# Substitutions in an antibody Fv against a hamster androgen-binding protein homolog

The target was an androgen-binding protein homolog from the golden hamster, Mesocricetus auratus, possibly a single domain of it. The site was a largely helical surface mixing hydrophobic and charged side chains.

Target sequence: CIPFYEAFGAVVLGNKQVLDVVLSKFNATDKEREAFEKIQECYNDGGLKSKLLDTRVVYEVTVNSPCKEYYTKDTILKVEDLLFQIQRHIMG

Starting Fv: VH: QVQLVQSGAEVKKPGASVKVSCKAFGYTFTDYVMHWVRQAPGQGLEWVGWIYPDNGNTNYAQKFQGRVTMTRDTSISTAYMELSRLRSDDTAVYYCARPNHPGTIFFGMAYWGQGTMVTVSS VL: DIQMTQSPSSVSASVGDRVTIACRASQSINQMLNWYQQRPGKAPQLLIYAADLLQSGVPSRFSGSGSGTDFTLTINSLQPEDFATYYCQQLRLGRATFGGGTKLEIK

In silico complex, binder last:
């Protein structure tokens, strides 16, 4: 039950601005931010199928998991909206 | 070439259980959720639930919670739906269905099995 | 669970007509809405996913629109093969619900 799953979703999406917003929400350090940005750059070379499957993993451990009790319902809906937008964008 | 082949028609008495199978062909079985949807004669579509074959996680419609169990056998690319304590209003065609894209959570069911008629009569 | 209200329940139209079918969710579903066509005696076929994305192989005369709670399916220049029942379906929080269906009859 780790709040960095939103950051993982932003990495898979490949949009630096979305990643910046998510990392700011969790007060990421400069080193953490640099690490996620490098992972995003590497991941952007990945295929469509790989990106879709990775967002599914995040969904399974957050929205479709007992760990969702660590979040408010409003937060869970926001996570789902983010994952939906990621998959919709990947389909683009 | 994607194909879903379901087990044959079943006739059951009230109180019994039924287990319907859905064998997948032409794609990586573990990459896609498998939905189960039923349709009573002359009625609309009703979602029963889904299973994600990669990890076995499920989500069931509230109406079926406690009566339905979805499983899979990844070695033979087959999903199963078992419905217990059958009633006459469980009479329906039961379909398995797969989404159009791998890993999708939100997108539509593009590939459907041929349907399995389950008749519950006393 | 989120309820889906579909209207009209049936409609009669002529070949070449433009037909619009509406679907409303009891709470916001973003664009997590799909549209299906079901011909008598057949399994459903996916037409539109994510509210407005056309499924591969579906004719361009079909289109979808909407976000939040109100959605429409539009069929431009109706063809004889479009005689069928149409369903909307939401998938919010991983739990699906279908609308009650709209039967389209060709005069």
């Amino acid at each position: 039950c780790i709040p960095f799953y939103e950051a993982f979703g932003a990495v898979v999406l490949g949009n630096k601005q979305v990643l910046d917003v998510v990392l700011s929400k969790f007060n990421a350090t400069d080193k953490e931010r640099e690490a996620f940005e490098k992972i995003q750059e590497c991941y952007n070379d990945g295929g469509l199928k790989s990106k879709l499957l990775d967002t599914r993993v995040v969904y399974e451990v957050t929205v479709n998991s007992p760990c969702k009790e660590y979040y408010t319902k409003d937060t869970i809906l926001k996570v789902e909206d983010l994952l939906f937008q990621i998959q919709r964008h990947i389909m683009g | 070439q994607v194909q879903l082949v379901q087990s044959g028609a079943e006739v059951k008495k009230p109180g019994a259980s039924v287990k319907v199978s859905c064998k997948a062909f032409g794609y990586t079985f573990t990459d896609y959720v498998m939905h189960w949807v039923r349709q009573a004669p002359g009625q609309g579509l009703e979602w029963v639930g889904w299973i994600y074959p990669d990890n076995g996680n499920t989500n069931y419609a509230q109406k079926f919670q406690g009566r339905v169990t979805m499983t899979r056998d990844t070695s033979i690319s087959t999903a199963y739906m078992e419905l217990s304590r059958l009633r006459s209003d469980d009479t329906a065609v039961y379909y398995c269905a797969r989404p159009n894209h791998p890993g999708t959570i939100f997108f539509g069911m593009a590939y459907w099995g041929q349907g399995t008629m389950v008749t519950v009569s006393s | 669970d989120i309820q889906m209200t579909q209207s009209p329940s049936s409609v009669s139209a002529s070949v070449g007509d433009r037909v619009t079918i509406a679907c409303r969710a009891s709470q916001s579903i973003n664009q997590m809405l799909n549209w299906y066509q079901q011909r008598p005696g057949k399994a459903p076929q996916l037409l539109i996913y994510a509210a407005d994305l056309l499924q591969s192989g579906v004719p361009s005369r079909f289109s979808g629109s909407g976000s939040g709670t109100d959605f429409t399916l539009t069929i431009n220049s109706l063809q004889p093969e479009d005689f069928a029942t149409y369903y909307c379906q939401q998938l919010r929080l991983g739990r699906a619900t279908f609308g009650g269906g709209t039967k389209l009859e060709i005069k």

All structures and binding outcomes here were computed, and none was checked by experiment. H: and L: mark the binder's heavy and light chains, and unprefixed residues belong to the target. Numbering is sequential along each chain.

In the starting model, CDR-H3 lay across the site from K49 to M91, while the light chain met the stretch around E80, F84 and R88. Each design was compared with its parent, the best design up to that point.

## Design 1: H:F106→W

H:F106→W in CDR-H3 was predicted to strengthen binding slightly and was carried forward. Phenylalanine had packed against E80, L83, F84 and Q87. Tryptophan kept those contacts, reached Y59 and hydrogen-bonded to E80. Its larger ring and NH donor probably outweighed the loss of a backbone hydrogen bond from H:T104 to R56.

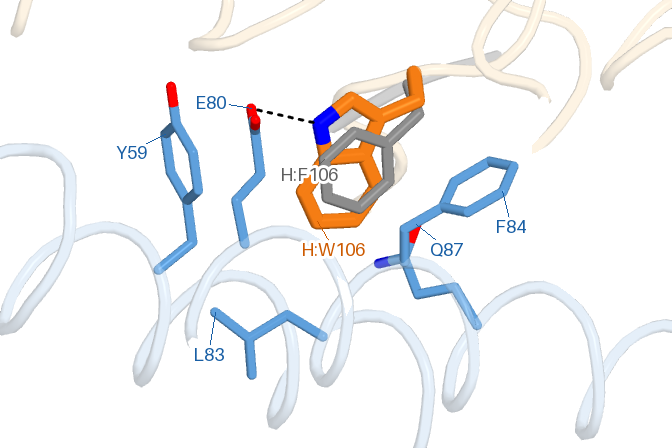
H:F106→W is shown with Y59, E80, L83, F84 and Q87, with the old side chain gray, the new one orange and target residues blue. Dashes in these pictures mark polar contacts in a single prediction; only those that persist from model to model count as bonds in the text.

## Design 2: L:R92→K

L:R92→K in CDR-L3 underperformed in silico. Arginine had rested on L77 and formed salt bridges with E80 and D81, whereas lysine kept only the E80 bridge. The charge was unchanged, so arginine's broader guanidinium group seemed better suited to spanning the neighbouring acids.

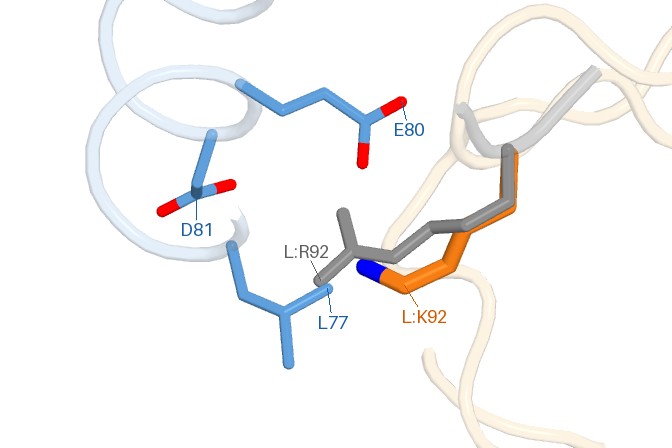
L:R92→K is shown beside L77, E80 and D81.

## Design 3: L:M32→H

With L:M32→H in CDR-L1, the modelled interaction got weaker. Methionine had lain against E80 and F84. The histidine could not be placed reliably, which left the structural cause open.

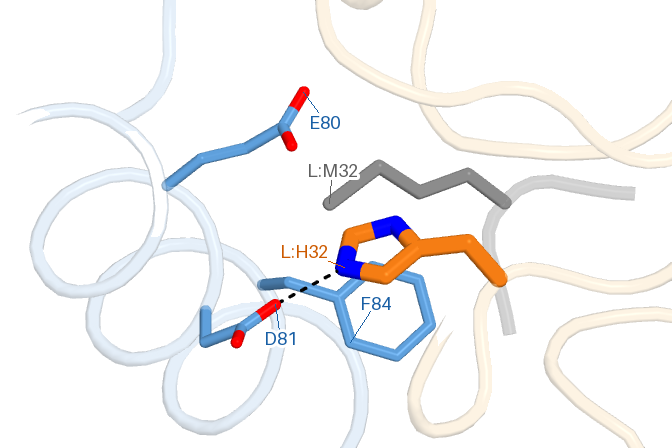
L:M32→H is shown with E80, D81 and F84.

## Design 4: L:Y49→M

The framework substitution L:Y49→M left predicted binding about the same and was not kept. Tyrosine had only grazed M91, and methionine packed against it. The backbone hydrogen bond from L:A50 to R88 disappeared, however, so gains and losses may have cancelled.

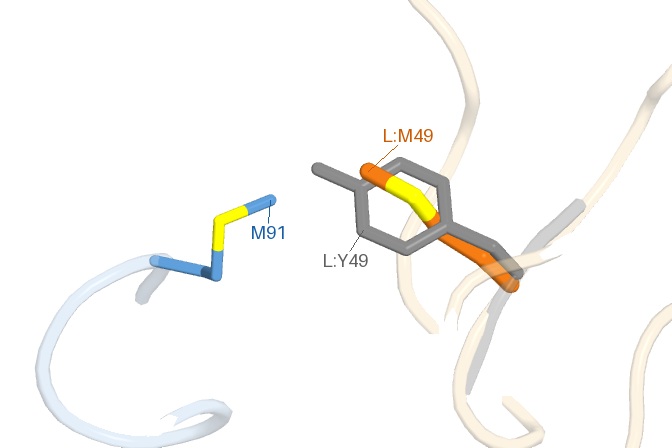
L:Y49→M is shown next to M91.

## Design 5: H:T104→L/H:I105→P/H:W106→L

H:T104→L/H:I105→P/H:W106→L in CDR-H3 came out level in the prediction, and the parent stayed. H:L104 packed against T55, R56, Y59, L83 and Q87, where threonine had made little contact. Meanwhile H:P105 lacked isoleucine's contact with R56, and H:L106 gave up Y59, Q87 and the E80 hydrogen bond. The loop appeared to redistribute its packing without net benefit.

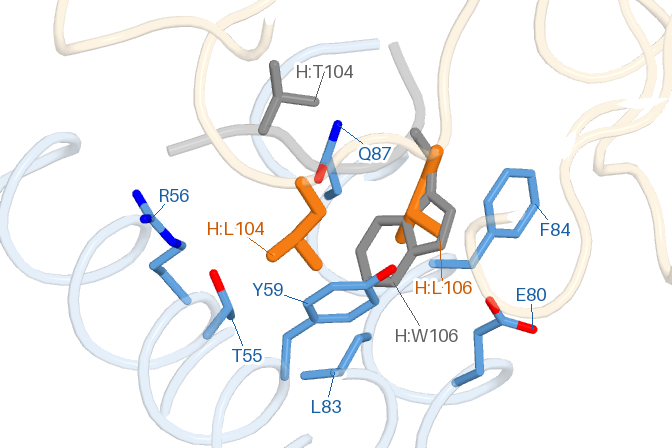
H:W106→L and H:T104→L are shown among T55, R56, Y59, E80, L83, F84 and Q87.

## Design 6: H:V33→D/H:H101→I/L:L53→F

H:V33→D/H:H101→I/L:L53→F came out slightly ahead in the prediction and became the parent. In CDR-H1, aspartate formed a salt bridge with R56, which valine had hardly reached. In CDR-H3, isoleucine kept histidine's M91 contact and added L52. In CDR-L2, phenylalanine packed against R88 and M91, where leucine had merely brushed R88. Each change was chemically plausible, but their contributions could not be separated.

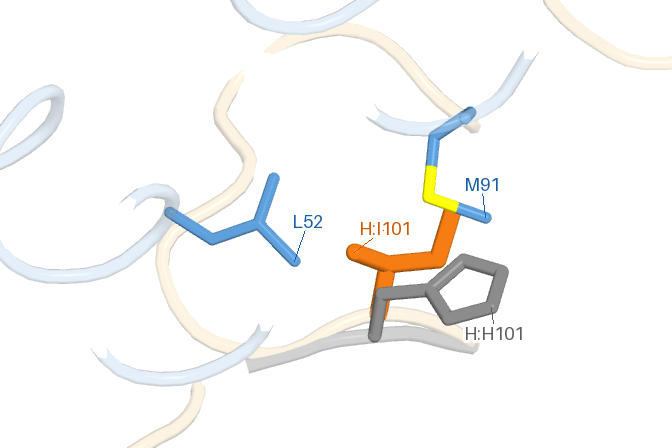
H:H101→I is shown with L52 and M91.

## Design 7: L:Q31→K

L:Q31→K in CDR-L1 made little difference to predicted binding and was dropped. Both side chains packed against F84, but lysine replaced a hydrogen bond to R88 with a positive charge close to that arginine. The contacts did not clearly explain why this was tolerated.

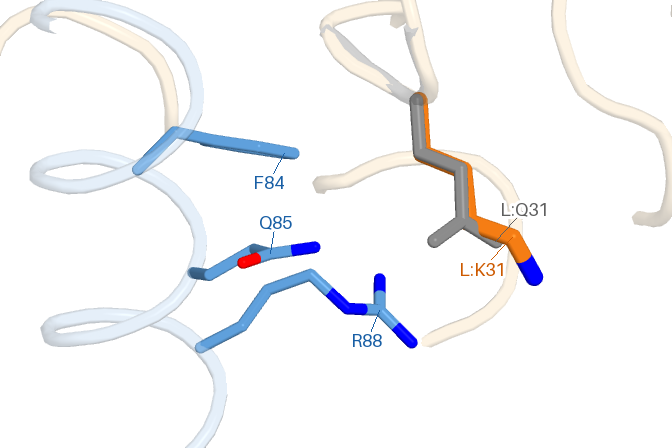
L:Q31→K is shown near F84, Q85 and R88.

## Design 8: H:P102→E

H:P102→E in CDR-H3 roughly matched the parent in silico and was not adopted. Glutamate retained proline's packing against K49 and added a salt bridge to it. H:D31 lost its own bridge to K49, suggesting that the lysine had simply changed partners.

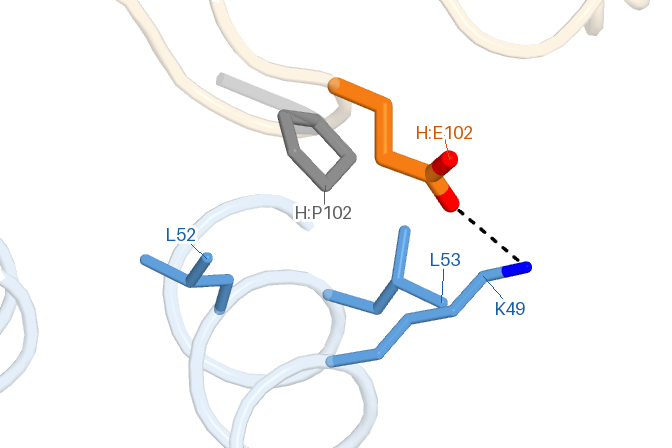
H:P102→E is shown with K49, L52 and L53.

## Design 9: H:I101→G

H:I101→G was predicted to stabilize the complex and was carried forward. Isoleucine had packed against L52 and M91, while glycine scarcely touched M91. Its CDR-H3 neighbours took over: H:N100 met M91, and H:T104 met L52 and M91 while losing its hydrogen bond to Q87. Removing the side chain may have given the loop the room or flexibility to settle better.

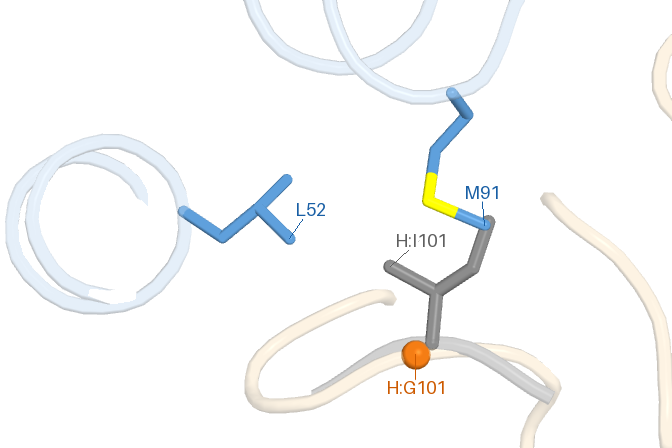
H:I101→G is shown beside L52 and M91.

## Design 10: H:D33→V/H:Y52→I/H:G103→Y

H:D33→V/H:Y52→I/H:G103→Y was predicted to weaken binding greatly. Valine still touched R56 but could not form the salt bridge, while H:I52 in CDR-H2 kept tyrosine's contacts with R56 and E60. H:Y103 engaged D54 and T55 in place of glycine's backbone hydrogen bond to Q87, and H:D31 lost its K49 bridge. Lost charge pairing and a displaced CDR-H3 were both plausible causes, though neither was isolated.

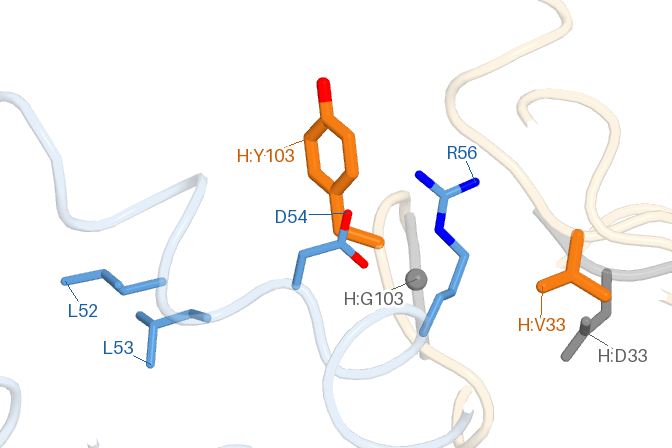
H:G103→Y and H:D33→V are shown with L52, L53, D54 and R56.

## Design 11: H:Y52→F/H:I105→P/L:M32→R

H:Y52→F/H:I105→P/L:M32→R came out behind in the prediction. Phenylalanine preserved the packing against R56 and E60, while proline kept Y59 but lost R56. Arginine added salt bridges with E80 and D81, although L:N30 lost its hydrogen bond to D81. The decline could not be assigned to any single substitution.

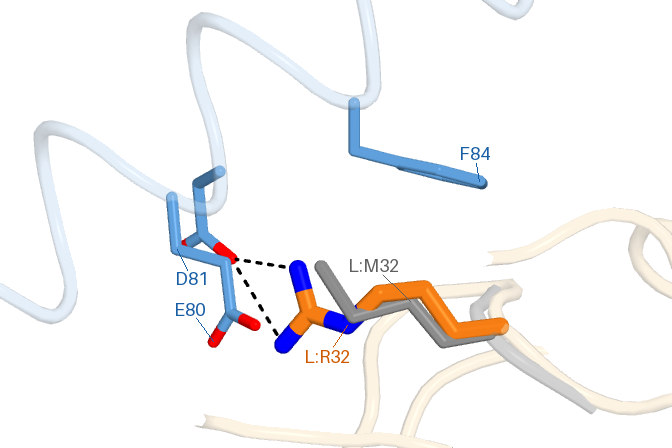
L:M32→R is shown with E80, D81 and F84.

## Design 12: H:G103→D/H:F107→T/L:Q31→L

H:G103→D/H:F107→T/L:Q31→L was predicted to destabilize the complex. Aspartate made only glancing contacts and lacked glycine's backbone bond to Q87. H:F107 in CDR-H3 had covered F84, Q87, R88 and M91, but threonine reached only M91. Leucine stayed on F84 and exchanged the R88 hydrogen bond for packing. Together, the changes probably thinned the contact with this helix.

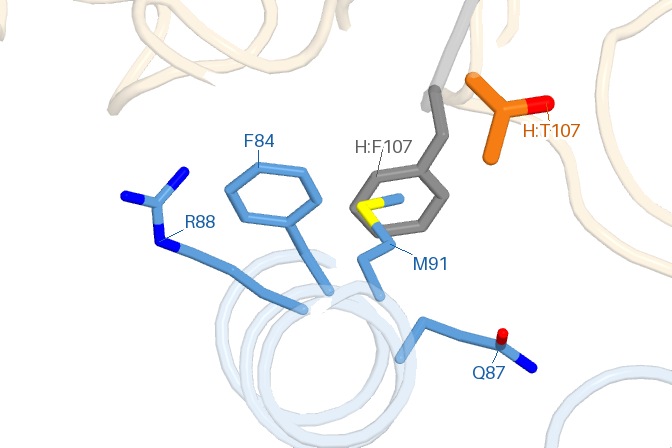
H:F107→T is shown with F84, Q87, R88 and M91.

## Design 13: L:Y49→I

The modelled interaction got weaker with L:Y49→I. In this parent, the framework tyrosine hydrogen-bonded to the backbone of M91, a residue that isoleucine hardly reached. L:F53 also lost its packing against R88. Methionine had contacted M91 and been tolerated in an earlier parent, so reach may have mattered more than the hydroxyl itself.

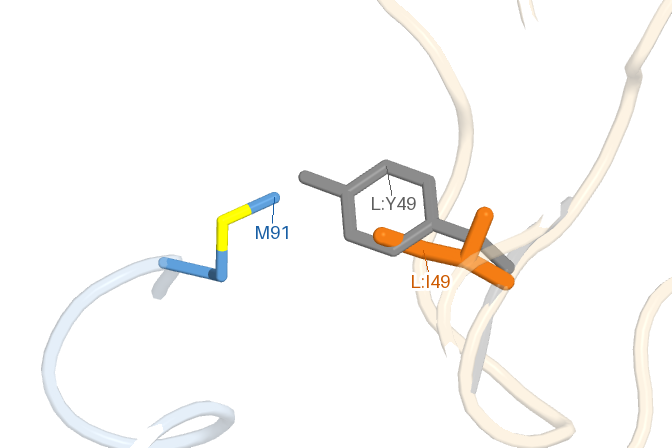
L:Y49→I is shown next to M91.

## Design 14: L:M32→R

On its own, L:M32→R left the modelled interaction about unchanged, and methionine was retained. Arginine kept the F84 contact and bridged to E80 and D81, but H:W106 lost its E80 hydrogen bond and Q87 packing. Competition for E80 may have offset the gain. This suggested that design 11 had suffered from its heavy-chain substitutions or from the combination.

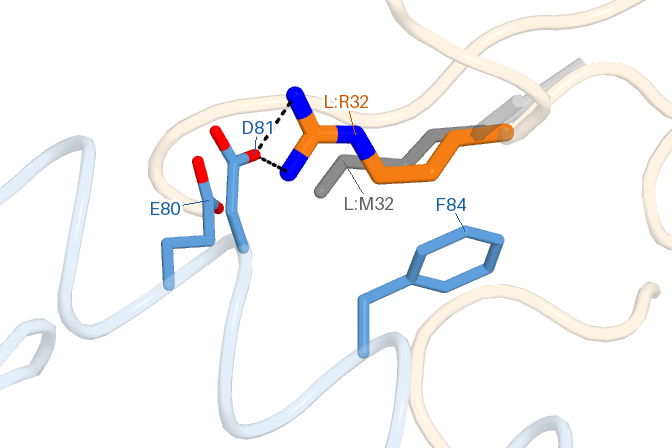
L:M32→R is shown beside E80, D81 and F84.

## Design 15: L:F53→R

L:F53→R in CDR-L2 performed much like the parent in silico and was not kept. Phenylalanine had rested against R88 and G92. Arginine packed against R88 and hydrogen-bonded to its backbone, but brought like charges together. That repulsion, with hydrogen bonds lost from L:Q31 and L:Y49, may have balanced the new bond.

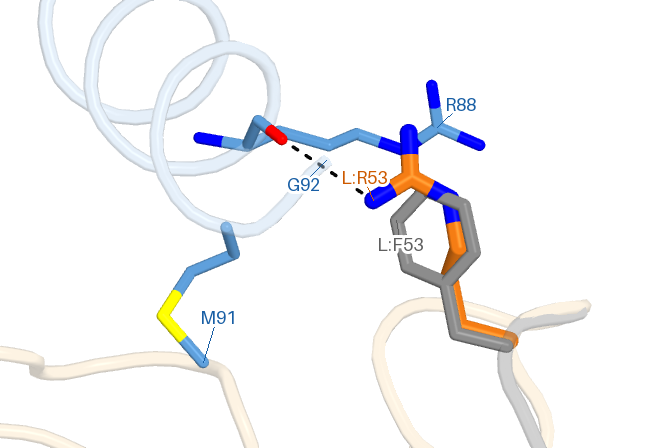
L:F53→R is shown with R88, M91 and G92.

## Design 16: H:G101→Y/L:A50→D/L:L91→R

H:G101→Y/L:A50→D/L:L91→R underperformed in silico. Tyrosine put bulk back against L52 and M91. Aspartate in CDR-L2 kept alanine's contacts and added a hydrogen bond to Q87, while arginine in CDR-L3, like leucine, only skimmed E80. Elsewhere, H:Y52 and H:N55 lost contact with E60. The result fitted a preference for glycine at H:101 without isolating it.

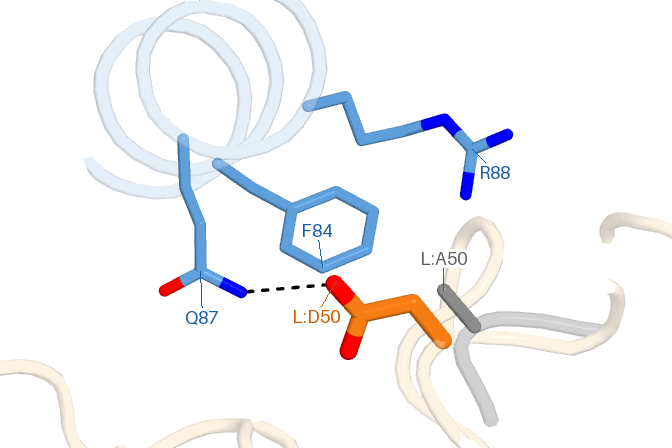
L:A50→D is shown with F84, Q87 and R88.

## Design 17: H:G103→V

H:G103→V was predicted to weaken binding. Valine kept the backbone hydrogen bond to Q87 and added packing against L52, L53 and R56. However, H:D31 lost its K49 salt bridge and L53 contact, and H:N100 left M91. A side chain here probably disturbed the surrounding fit, since H:D31 had lost the same contacts in the designs carrying H:Y103 or H:D103.

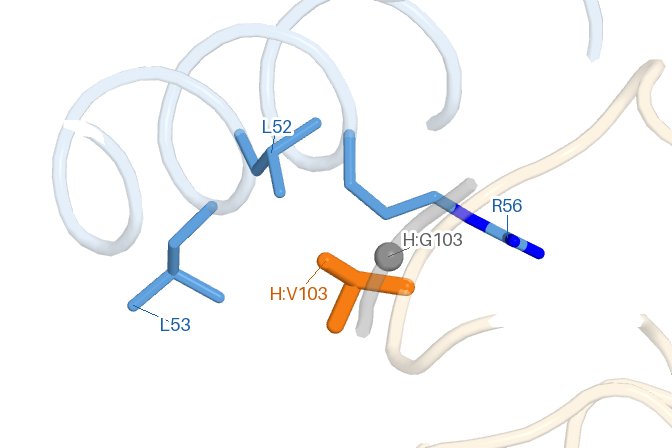
H:G103→V is shown with L52, L53 and R56.

## The resulting Fv

Design 9 was the best overall, carrying H:V33→D/H:H101→G/H:F106→W/L:L53→F relative to the start. It came out far ahead of the starting Fv in the prediction, with an interface modelled at moderate confidence.

Final Fv: VH: QVQLVQSGAEVKKPGASVKVSCKAFGYTFTDYDMHWVRQAPGQGLEWVGWIYPDNGNTNYAQKFQGRVTMTRDTSISTAYMELSRLRSDDTAVYYCARPNGPGTIWFGMAYWGQGTMVTVSS VL: DIQMTQSPSSVSASVGDRVTIACRASQSINQMLNWYQQRPGKAPQLLIYAADFLQSGVPSRFSGSGSGTDFTLTINSLQPEDFATYYCQQLRLGRATFGGGTKLEIK

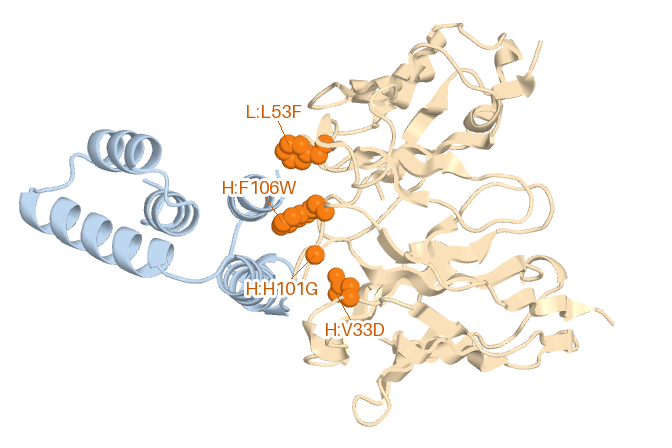
The final complex is shown with the target pale blue, the binder pale orange and the side chains that differ from the start as orange spheres.

## What this target wants from a binder

The predictions favored an aromatic CDR-H3 core over the helix from E80 to M91. Tryptophan at H:106 combined broad packing with a hydrogen bond to E80, and H:F107 covered the surface from F84 to M91. Glycine was preferred at H:101 and H:103, apparently because it let neighbouring residues fit.

Around that core, the favored model paired opposite charges: H:D31 with K49, H:D33 with R56, L:D52 with R88, and L:R92 with E80 and D81. It also kept a side chain at L:49 long enough to reach M91. There was some latitude, as lysine at L:31, arginine at L:32 or L:53, and glutamate at H:102 were each about neutral.

The predictions argued against bulk at H:101 or H:103, lysine at L:92, histidine at L:32 and isoleucine at L:49. They also gave no reward for extra salt bridges to K49, E80 or D81, which already had partners, so a new contact was best judged alongside whatever it displaced.